# Tuning a nanobody against a SPOR domain-containing protein

The target is a SPOR domain-containing protein from Proteus mirabilis, possibly just one domain of it.

Target sequence: PQPVSSSIAIAQGYYVQVGALSNQTNAQTWLTELTNALNTQGVINTTDGLHKVQLGPYSSKAQAETIKSALKQSKNIDGFIVSQ

Starting nanobody: QVQLVESGGGLVQAGGSLRLSCAVSGRTDSRFTFGWFRQAPGKEREFVAGINWRGDRTYVADSAKGRFTISRDNAKNSVYLQMDSLKPEDTALYYCAAGLVYFSSSYFRPEFFDYWGQGTQVTVSS

Computed backbone of the complex, before any changes:
Amino acid sequence: PQPVSSSIAIAQGYYVQVGALSNQTNAQTWLTELTNALNTQGVINTTDGLHKVQLGPYSSKAQAETIKSALKQSKNIDGFIVSQ
Amino acid sequence: QVQLVESGGGLVQAGGSLRLSCAVSGRTDSRFTFGWFRQAPGKEREFVAGINWRGDRTYVADSAKGRFTISRDNAKNSVYLQMDSLKPEDTALYYCAAGLVYFSSSYFRPEFFDYWGQGTQVTVSS
């Protein structure tokens, strides 16, 4: 049997989207910087060549709201919550 | 595709005013952050003013504070730059730019904006 792939970039849950860039390297660099700074996880969600930078997944909207608030306070980023 | 078309540039005497317009067409993503940038001959493109995707915060470069105001009208899909008390050093090609980046003021850099107009020339005579 083939192993179940766990490399799917989009797990179910709440995410905080901080932007979307056409340059993949810039998007990954930015994601890495944010996940390190906030000690959290994140993904690049790519659609039609646009690389969405998203923190998450989080199991609750309240947890995502906490991260959104931390982004605004520490990085002055005004992100928004999406669910997958 | 998003398209940006600037208008309103021209020749104006020092101390005068101009209002630049940027018509936005194409995709309907309402979460664009907009910026105005300018480039004078022999200089790098520099940030002038920006407005966040919610429209509730604006940012203006130090060289333009108190003189320039950025605004947006979502109903008309337009972004404006009101330029008052113009100086000869404001002479430049002015660009409207859009991006899906949700940064605060310190990061209105060109590499975070994926969509650009072709520019409108502003010339301020002394």
């Amino acid at each position: 049997p083939q192993p179940v792939s766990s490399s799917i970039a989009i797990a179910q849950g709440y995410y905080v989207q901080v932007g979307a860039l056409s340059n993949q390297t810039n998007a990954q660099t930015w994601l890495t910087e944010l996940t390190n700074a906030l000690n959290t996880q994140g993904v690049i969600n790519t659609t039609d060549g646009l690389h969405k930078v998203q923190l998450g997944p989080y199991s609750s909207k309240a947890q995502a709201e906490t991260i959104k608030s931390a982004l605004k306070q520490s990085k002055n980023i005004d992100g928004f919550i999406v669910s997958q | 595709q998003v398209q940006l078309v600037e208008s309103g540039g021209g020749l104006v005497q020092a101390g005068g005013s101009l209002r630049l317009s940027c018509a936005v067409s194409g995709r309907t993503d309402s979460r664009f952050t907009f910026g105005w940038f300018r480039q004078a001959p022999g200089k790098e493109r520099e940030f002038v003013a920006g407005i966040n995707w919610r429209g509730d915060r604006t940012y203006v470069a130090d060289s333009a504070k108190g003189r320039f105001t950025i605004s947006r009208d979502n109903a008309k899909n337009s972004v404006y730059l009101q330029m008052d008390s113009l100086k000869p050093e404001d002479t430049a090609l002015y660009y409207c730019a859009a991006g899906l980046v949700y940064f605060s003021s310190s990061y209105f850099r060109p590499e975070f904006f994926d969509y650009w107009g072709q520019g409108t020339q502003v010339t301020v005579s002394s």

The site on the target spans strand residues Gln17 to Leu21 and Phe80, helical residues including Trp30, Glu33 and Leu34, and loops around Ser22 and Asn76. Numbering is sequential along each chain, without an antibody scheme.

Every structure and binding outcome here is computed, and none is measured. Each round edits the baseline, the best design so far.

## Round 1: R57S and L100V

Binder Arg57 in CDR2 sits near the like-charged target Lys72, while Leu100 in CDR3 rests against target Ala20 and shares a backbone hydrogen bond with it. What do R57S and L100V do?

Prediction: The modelled interaction gets weaker, with no reliable pose. Shortening the leucine may cost more than relieving charge repulsion gains.

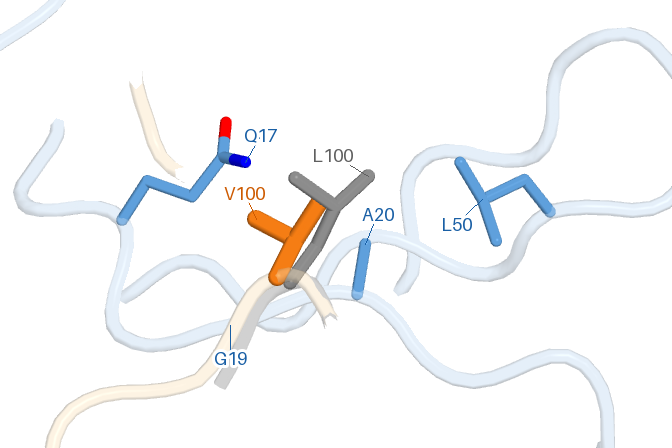
L100V overlaid on the baseline pose near target Ala20 and Leu50, with the old side chain gray, the new one orange and target residues blue. The close-ups each come from a single predicted structure, whose polar contacts are dashed; a bond that most other predictions lack is treated as absent in the text.

## Round 2: V101N and F103G

In CDR3, Val101 grazes target Val18, Gly19 and Leu21, and Phe103 brushes target Asn76 and Ile77. How do V101N and F103G fare?

Prediction: The pair is predicted to boost binding and joins the baseline. Asn101 lightly touches target Val18 and Trp30, while Gly103 keeps the same faint contacts. These hardly explain the gain, though glycine may let the loop bend more comfortably.

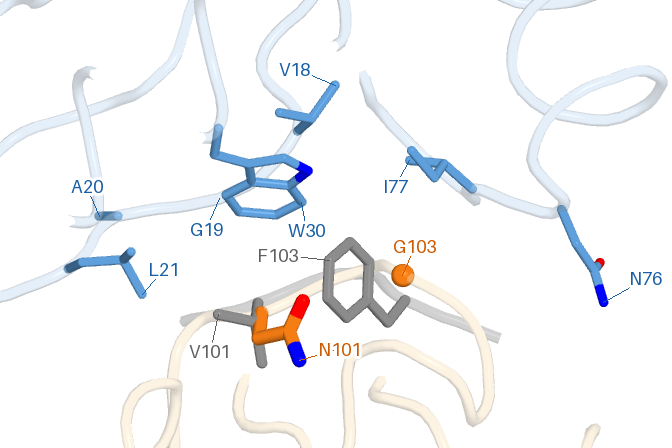
V101N and F103G near target Val18, Trp30, Asn76 and Ile77.

## Round 3: R54Q and Y59K

In CDR2, Arg54 lies near another positive charge, target Lys68, and Tyr59 makes no lasting contact. What follows from R54Q and Y59K?

Prediction: This variant is predicted to bind worse and cannot be placed confidently. The contacts do not explain why.

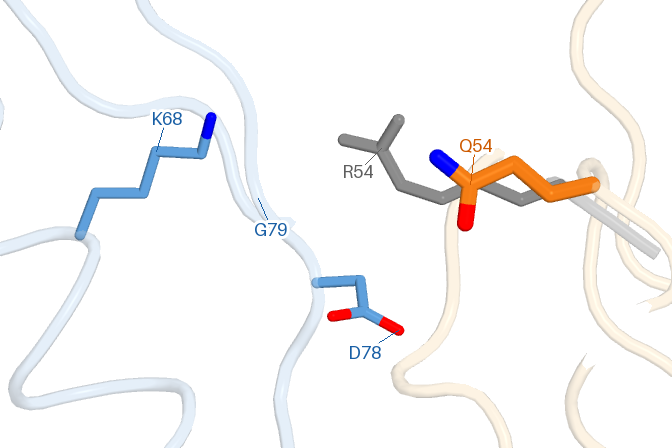
R54Q overlaid on the baseline pose near target Lys68 and Asp78.

## Round 4: L100V and Y107E

Binder Leu100 meets target Ala20. Also in CDR3, Tyr107 hydrogen-bonds to target Trp30 and leans on both it and target Ile77. What about L100V with Y107E?

Prediction: Modelled binding weakens, and the pose is uncertain. A charged glutamate probably suits these nonpolar neighbours poorly, but the valine may contribute.

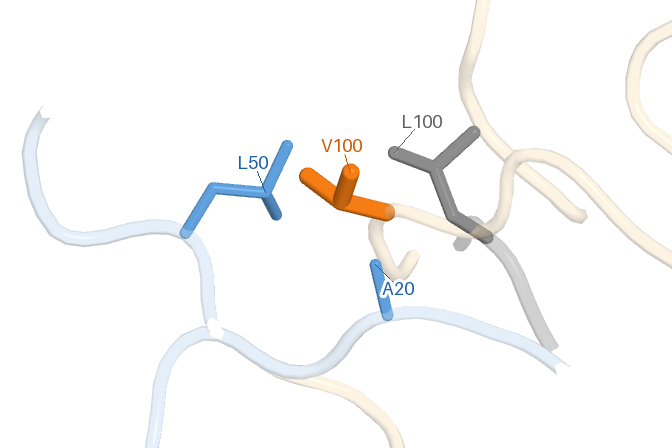
L100V beside target Ala20 and Leu50.

## Round 5: R31Y and Y107F

Arg31 in CDR1 lies against target Phe80, and binder Tyr107 against target Trp30 and Ile77. How do R31Y and Y107F affect the complex?

Prediction: The modelled interaction gets much weaker, leaving no dependable pose. Phenylalanine lacks tyrosine's hydrogen-bonding hydroxyl, and a ring at binder position 31 may fit poorly, but the effects cannot be separated.

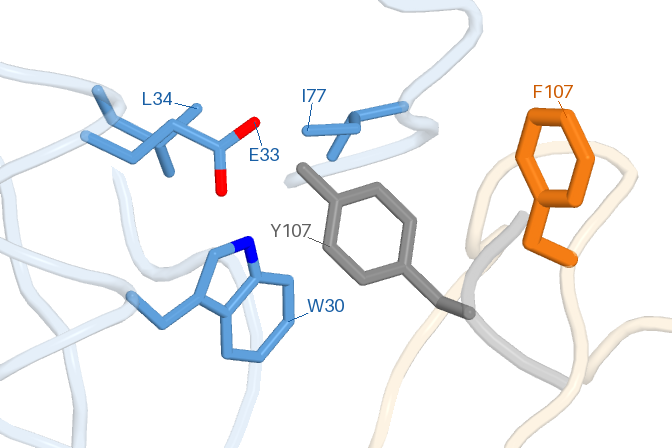
Y107F overlaid on the baseline pose near target Trp30, Glu33, Leu34 and Ile77.

## Round 6: L100V and Y107A

With binder Leu100 on target Ala20 and binder Tyr107 on target Trp30 and Ile77, what happens under L100V and Y107A?

Prediction: The edits are predicted to diminish binding, and no clear pose emerges. Both shrink side chains, plausibly reducing buried surface.

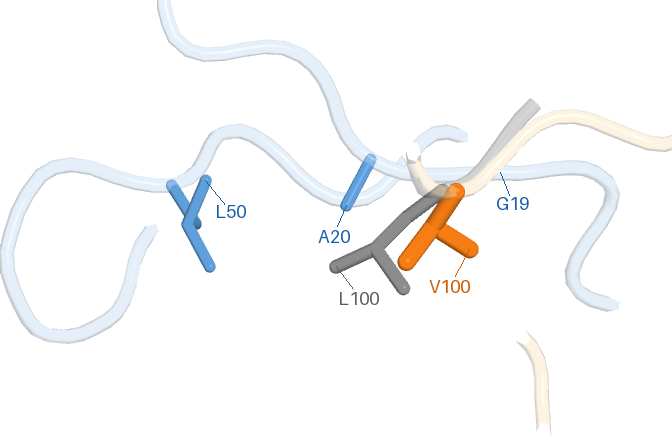
L100V overlaid on the baseline pose near target Gly19, Ala20 and Leu50.

## Round 7: Y102H and S104H

Tyr102 in CDR3 forms backbone hydrogen bonds with target Val18 and Asp78, and covers target Val18, Gly19 and Phe80. Binder Ser104 pairs its backbone with target Asn76. What do Y102H and S104H bring?

Prediction: Computed binding is far worse, without a trustworthy pose. Histidine can make the same backbone bonds, so side-chain shape or polarity is the likelier cause.

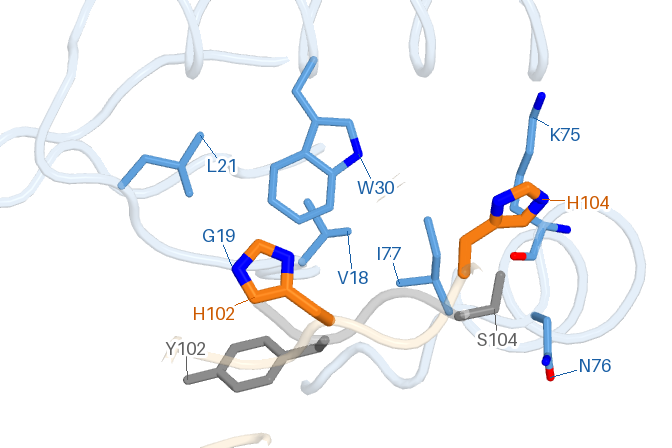
Y102H and S104H near target Val18, Gly19 and Asn76.

## Round 8: L100A and F112E

Binder Leu100 touches target Ala20, and Phe112 in CDR3 nestles against target Leu21 and Trp30. Where do L100A and F112E lead?

Prediction: The modelled interaction weakens sharply, and its geometry is unresolved. Both edits remove hydrophobic bulk, and burying glutamate would probably be costly.

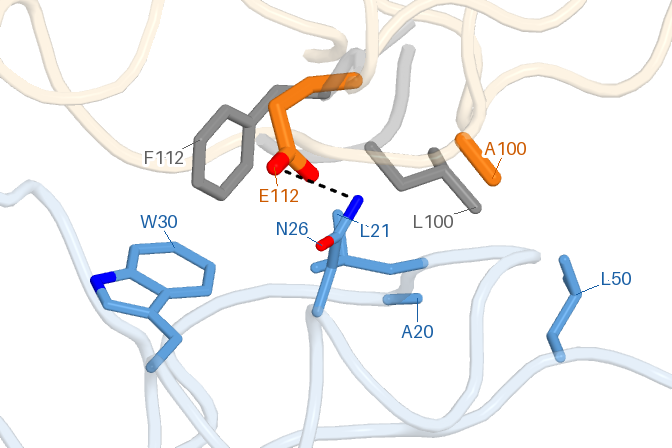
L100A and F112E near target Ala20, Leu21 and Trp30.

## Round 9: N52R and E111L

Asn52 in CDR2 skims target Asp78, and Glu111 in CDR3 just reaches target Asn26. Do N52R and E111L matter?

Prediction: The design is predicted to bind worse, with no settled pose. Such faint contacts offer no clear explanation.

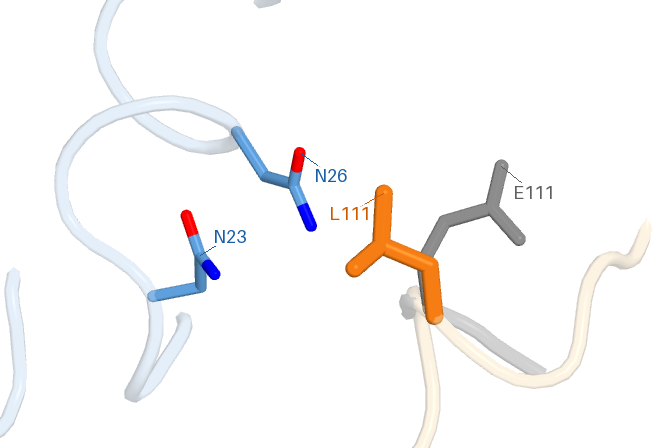
E111L overlaid on the baseline pose near target Asn23 and Asn26.

## Round 10: Y102F and G103S

Binder Tyr102 covers target Val18, Gly19 and Phe80, while binder Gly103 grazes target Asn76 and Ile77. How do Y102F and G103S compare?

Prediction: Modelled binding gets weaker, and placement is unreliable. Either the tyrosine's hydroxyl or the glycine's backbone freedom may matter.

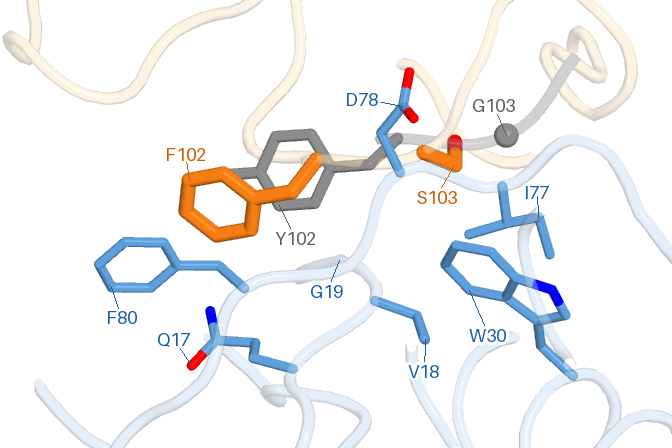
Y102F and G103S near target Val18, Gly19, Ile77 and Phe80.

## Round 11: Y102Q and D114S

Binder Tyr102 lies along the target strand at Val18, and Asp114 in CDR3 hydrogen-bonds to target Ser22, including its backbone. What results from Y102Q and D114S?

Prediction: They are predicted to diminish binding greatly, yielding no convincing pose. Glutamine lacks a ring for packing, and serine may be too short to replace aspartate's bonds.

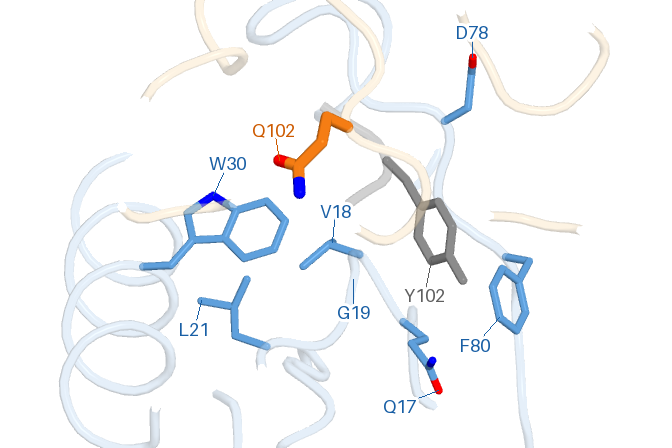
Y102Q near target Val18, Gly19, Asp78 and Phe80.

## Round 12: Y59H and G103I

Binder Tyr59 has no steady target partner, and binder Gly103 brushes target Asn76 and Ile77. What changes with Y59H and G103I?

Prediction: The variant is expected to bind worse, and its pose is unclear. Branched isoleucine may restrict a bend that glycine allows.

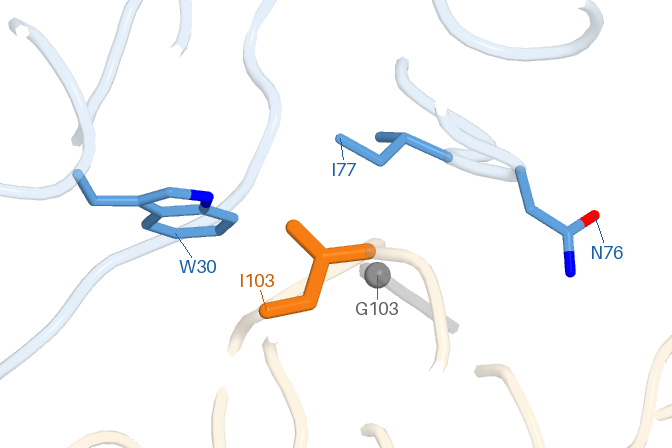
G103I near target Trp30, Asn76 and Ile77.

## Round 13: L100F and Y107F

Binder Leu100 rests on target Ala20, while binder Tyr107 hydrogen-bonds to target Trp30 and touches target Ile77. What do L100F and Y107F do?

Prediction: The modelled interaction gets much stronger, making this the baseline. Phe100 keeps the packing and backbone bond with target Ala20, and Phe107 lies against target Trp30, Glu33 and Leu34. Binder Asn101 gains packing with target Trp30, as does binder Arg57 with target Asn76. Binder Arg31 and Trp53 lose their respective packing and hydrogen bond with target Phe80 and Asp78.

Without its hydroxyl, the ring may sit better on the helix. Yet Y107F also appeared in the much weaker round 5 design, so any benefit may depend on its partner edit.

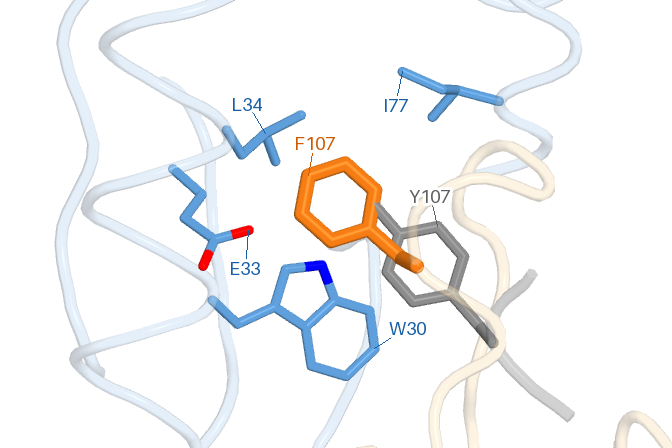
Y107F beside target Trp30, Glu33, Leu34 and Ile77.

## Round 14: F100I and D114H

Binder Phe100 meets target Ala20, while binder Asp114 touches target Leu21 and hydrogen-bonds to target Ser22. How do F100I and D114H fare?

Prediction: Computed binding falls steeply, with no credible pose. Histidine may disrupt the hydrogen bonds, and isoleucine, branched near the backbone like valine, may fit poorly.

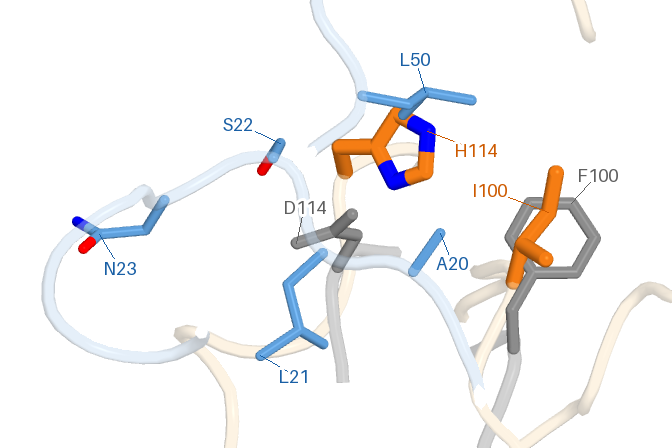
F100I and D114H near target Ala20, Leu21 and Ser22.

## Round 15: F107Y and F113L

Binder Phe107 covers target Trp30, Glu33 and Leu34, and Phe113 in CDR3 grazes target Leu21. What follows from F107Y and F113L?

Prediction: This design is predicted to bind far worse. Neither new residue holds a steady target contact, and binder Arg109 loses its salt bridge to target Glu33, although binder Arg31 and Trp53 regain contacts. The hydroxyl may disfavor this seat on the helix, or Phe113 may have supported the loop.

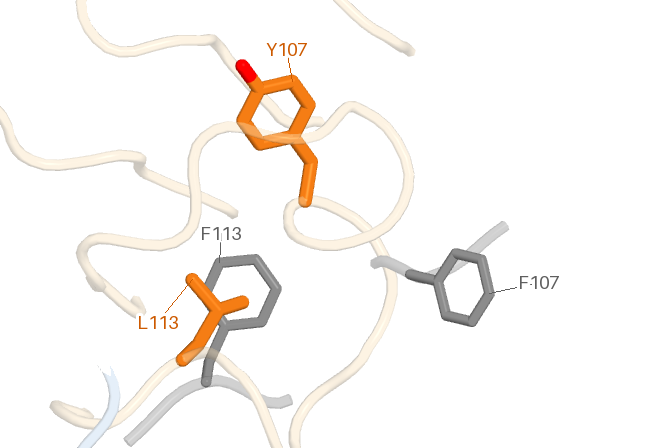
F107Y and F113L, with the baseline binder overlaid on the variant's pose and no target residues drawn.

## Round 16: N101M and S104V

Binder Asn101 leans on target Trp30, and binder Ser104 skims target Lys75, Asn76 and Ile77. What about N101M and S104V?

Prediction: The modelled interaction gets far weaker. Met101 contacts target Gly19, Leu21 and Trp30, and Val104 gains packing and a backbone bond with target Asn76. However, binder Phe107 loses its helix packing, which may outweigh those gains.

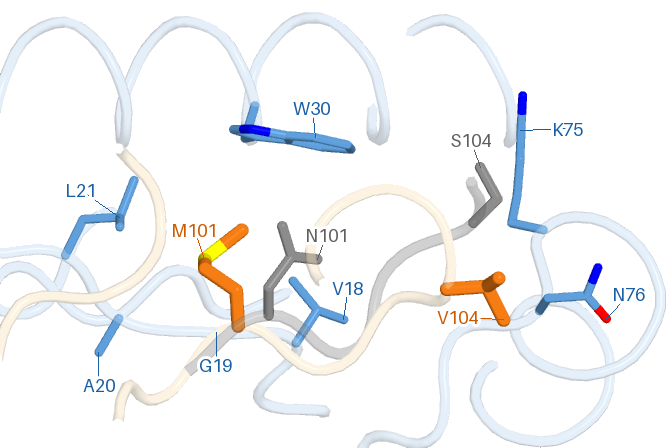
N101M and S104V near target Gly19, Leu21, Trp30 and Asn76.

## Round 17: Y102F and G103R

Binder Tyr102 covers target Val18, Gly19 and Phe80, and binder Gly103 lightly meets target Val18, Trp30, Asn76 and Ile77. Where do Y102F and G103R lead?

Prediction: Expected binding is much worse, and no firm pose appears. Round 10 also paired Y102F with a replacement for glycine, so crowding and hydroxyl loss both remain possible causes.

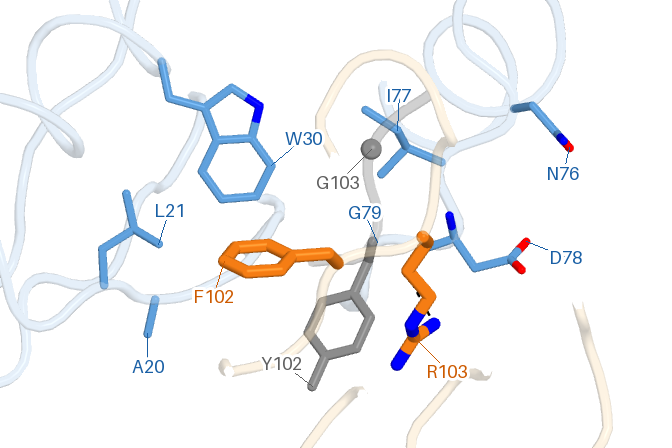
Y102F and G103R near target Trp30, Asn76, Ile77 and Asp78.

## What this target wants from a binder

The best design comes from round 13. It carries L100F, V101N, F103G and Y107F and is predicted to bind far better than the start.

Final nanobody: QVQLVESGGGLVQAGGSLRLSCAVSGRTDSRFTFGWFRQAPGKEREFVAGINWRGDRTYVADSAKGRFTISRDNAKNSVYLQMDSLKPEDTALYYCAAGFNYGSSSFFRPEFFDYWGQGTQVTVSS

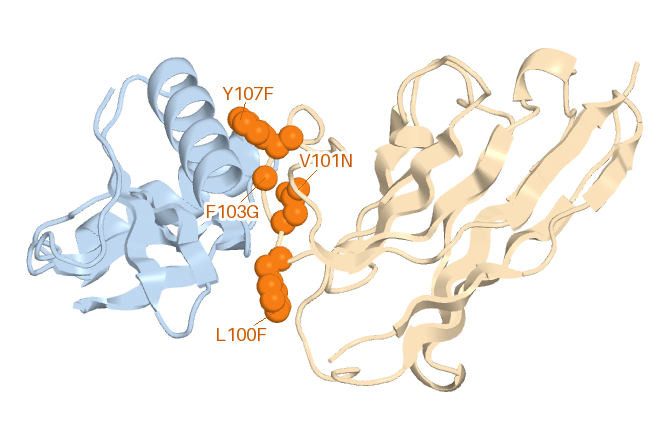
The final complex, with the target pale blue, the binder pale orange and side chains that differ from the start as orange spheres.

The predictions favor a CDR3 that pairs its backbone with the target and lays aromatic rings against it. Binder Phe100 pairs with target Ala20, and binder Tyr102 with target Val18 and Asp78. Binder Phe107 and Phe112 supply nonpolar rings around target Trp30, while Asn101 and Gly103 keep the intervening loop low in bulk.

At the polar edges, the model places binder Asp114 on target Ser22, with salt bridges from binder Arg109 to target Glu33 and from binder Arg54 to target Asp78.

The predictions disfavor designs with small or beta-branched residues at binder position 100, glutamate at 107 or 112, or replacements for Tyr102, Gly103 or Asp114. They also disfavor new contacts gained at the expense of the helix. Because every edit came in a pair, each single-position preference remains an inference.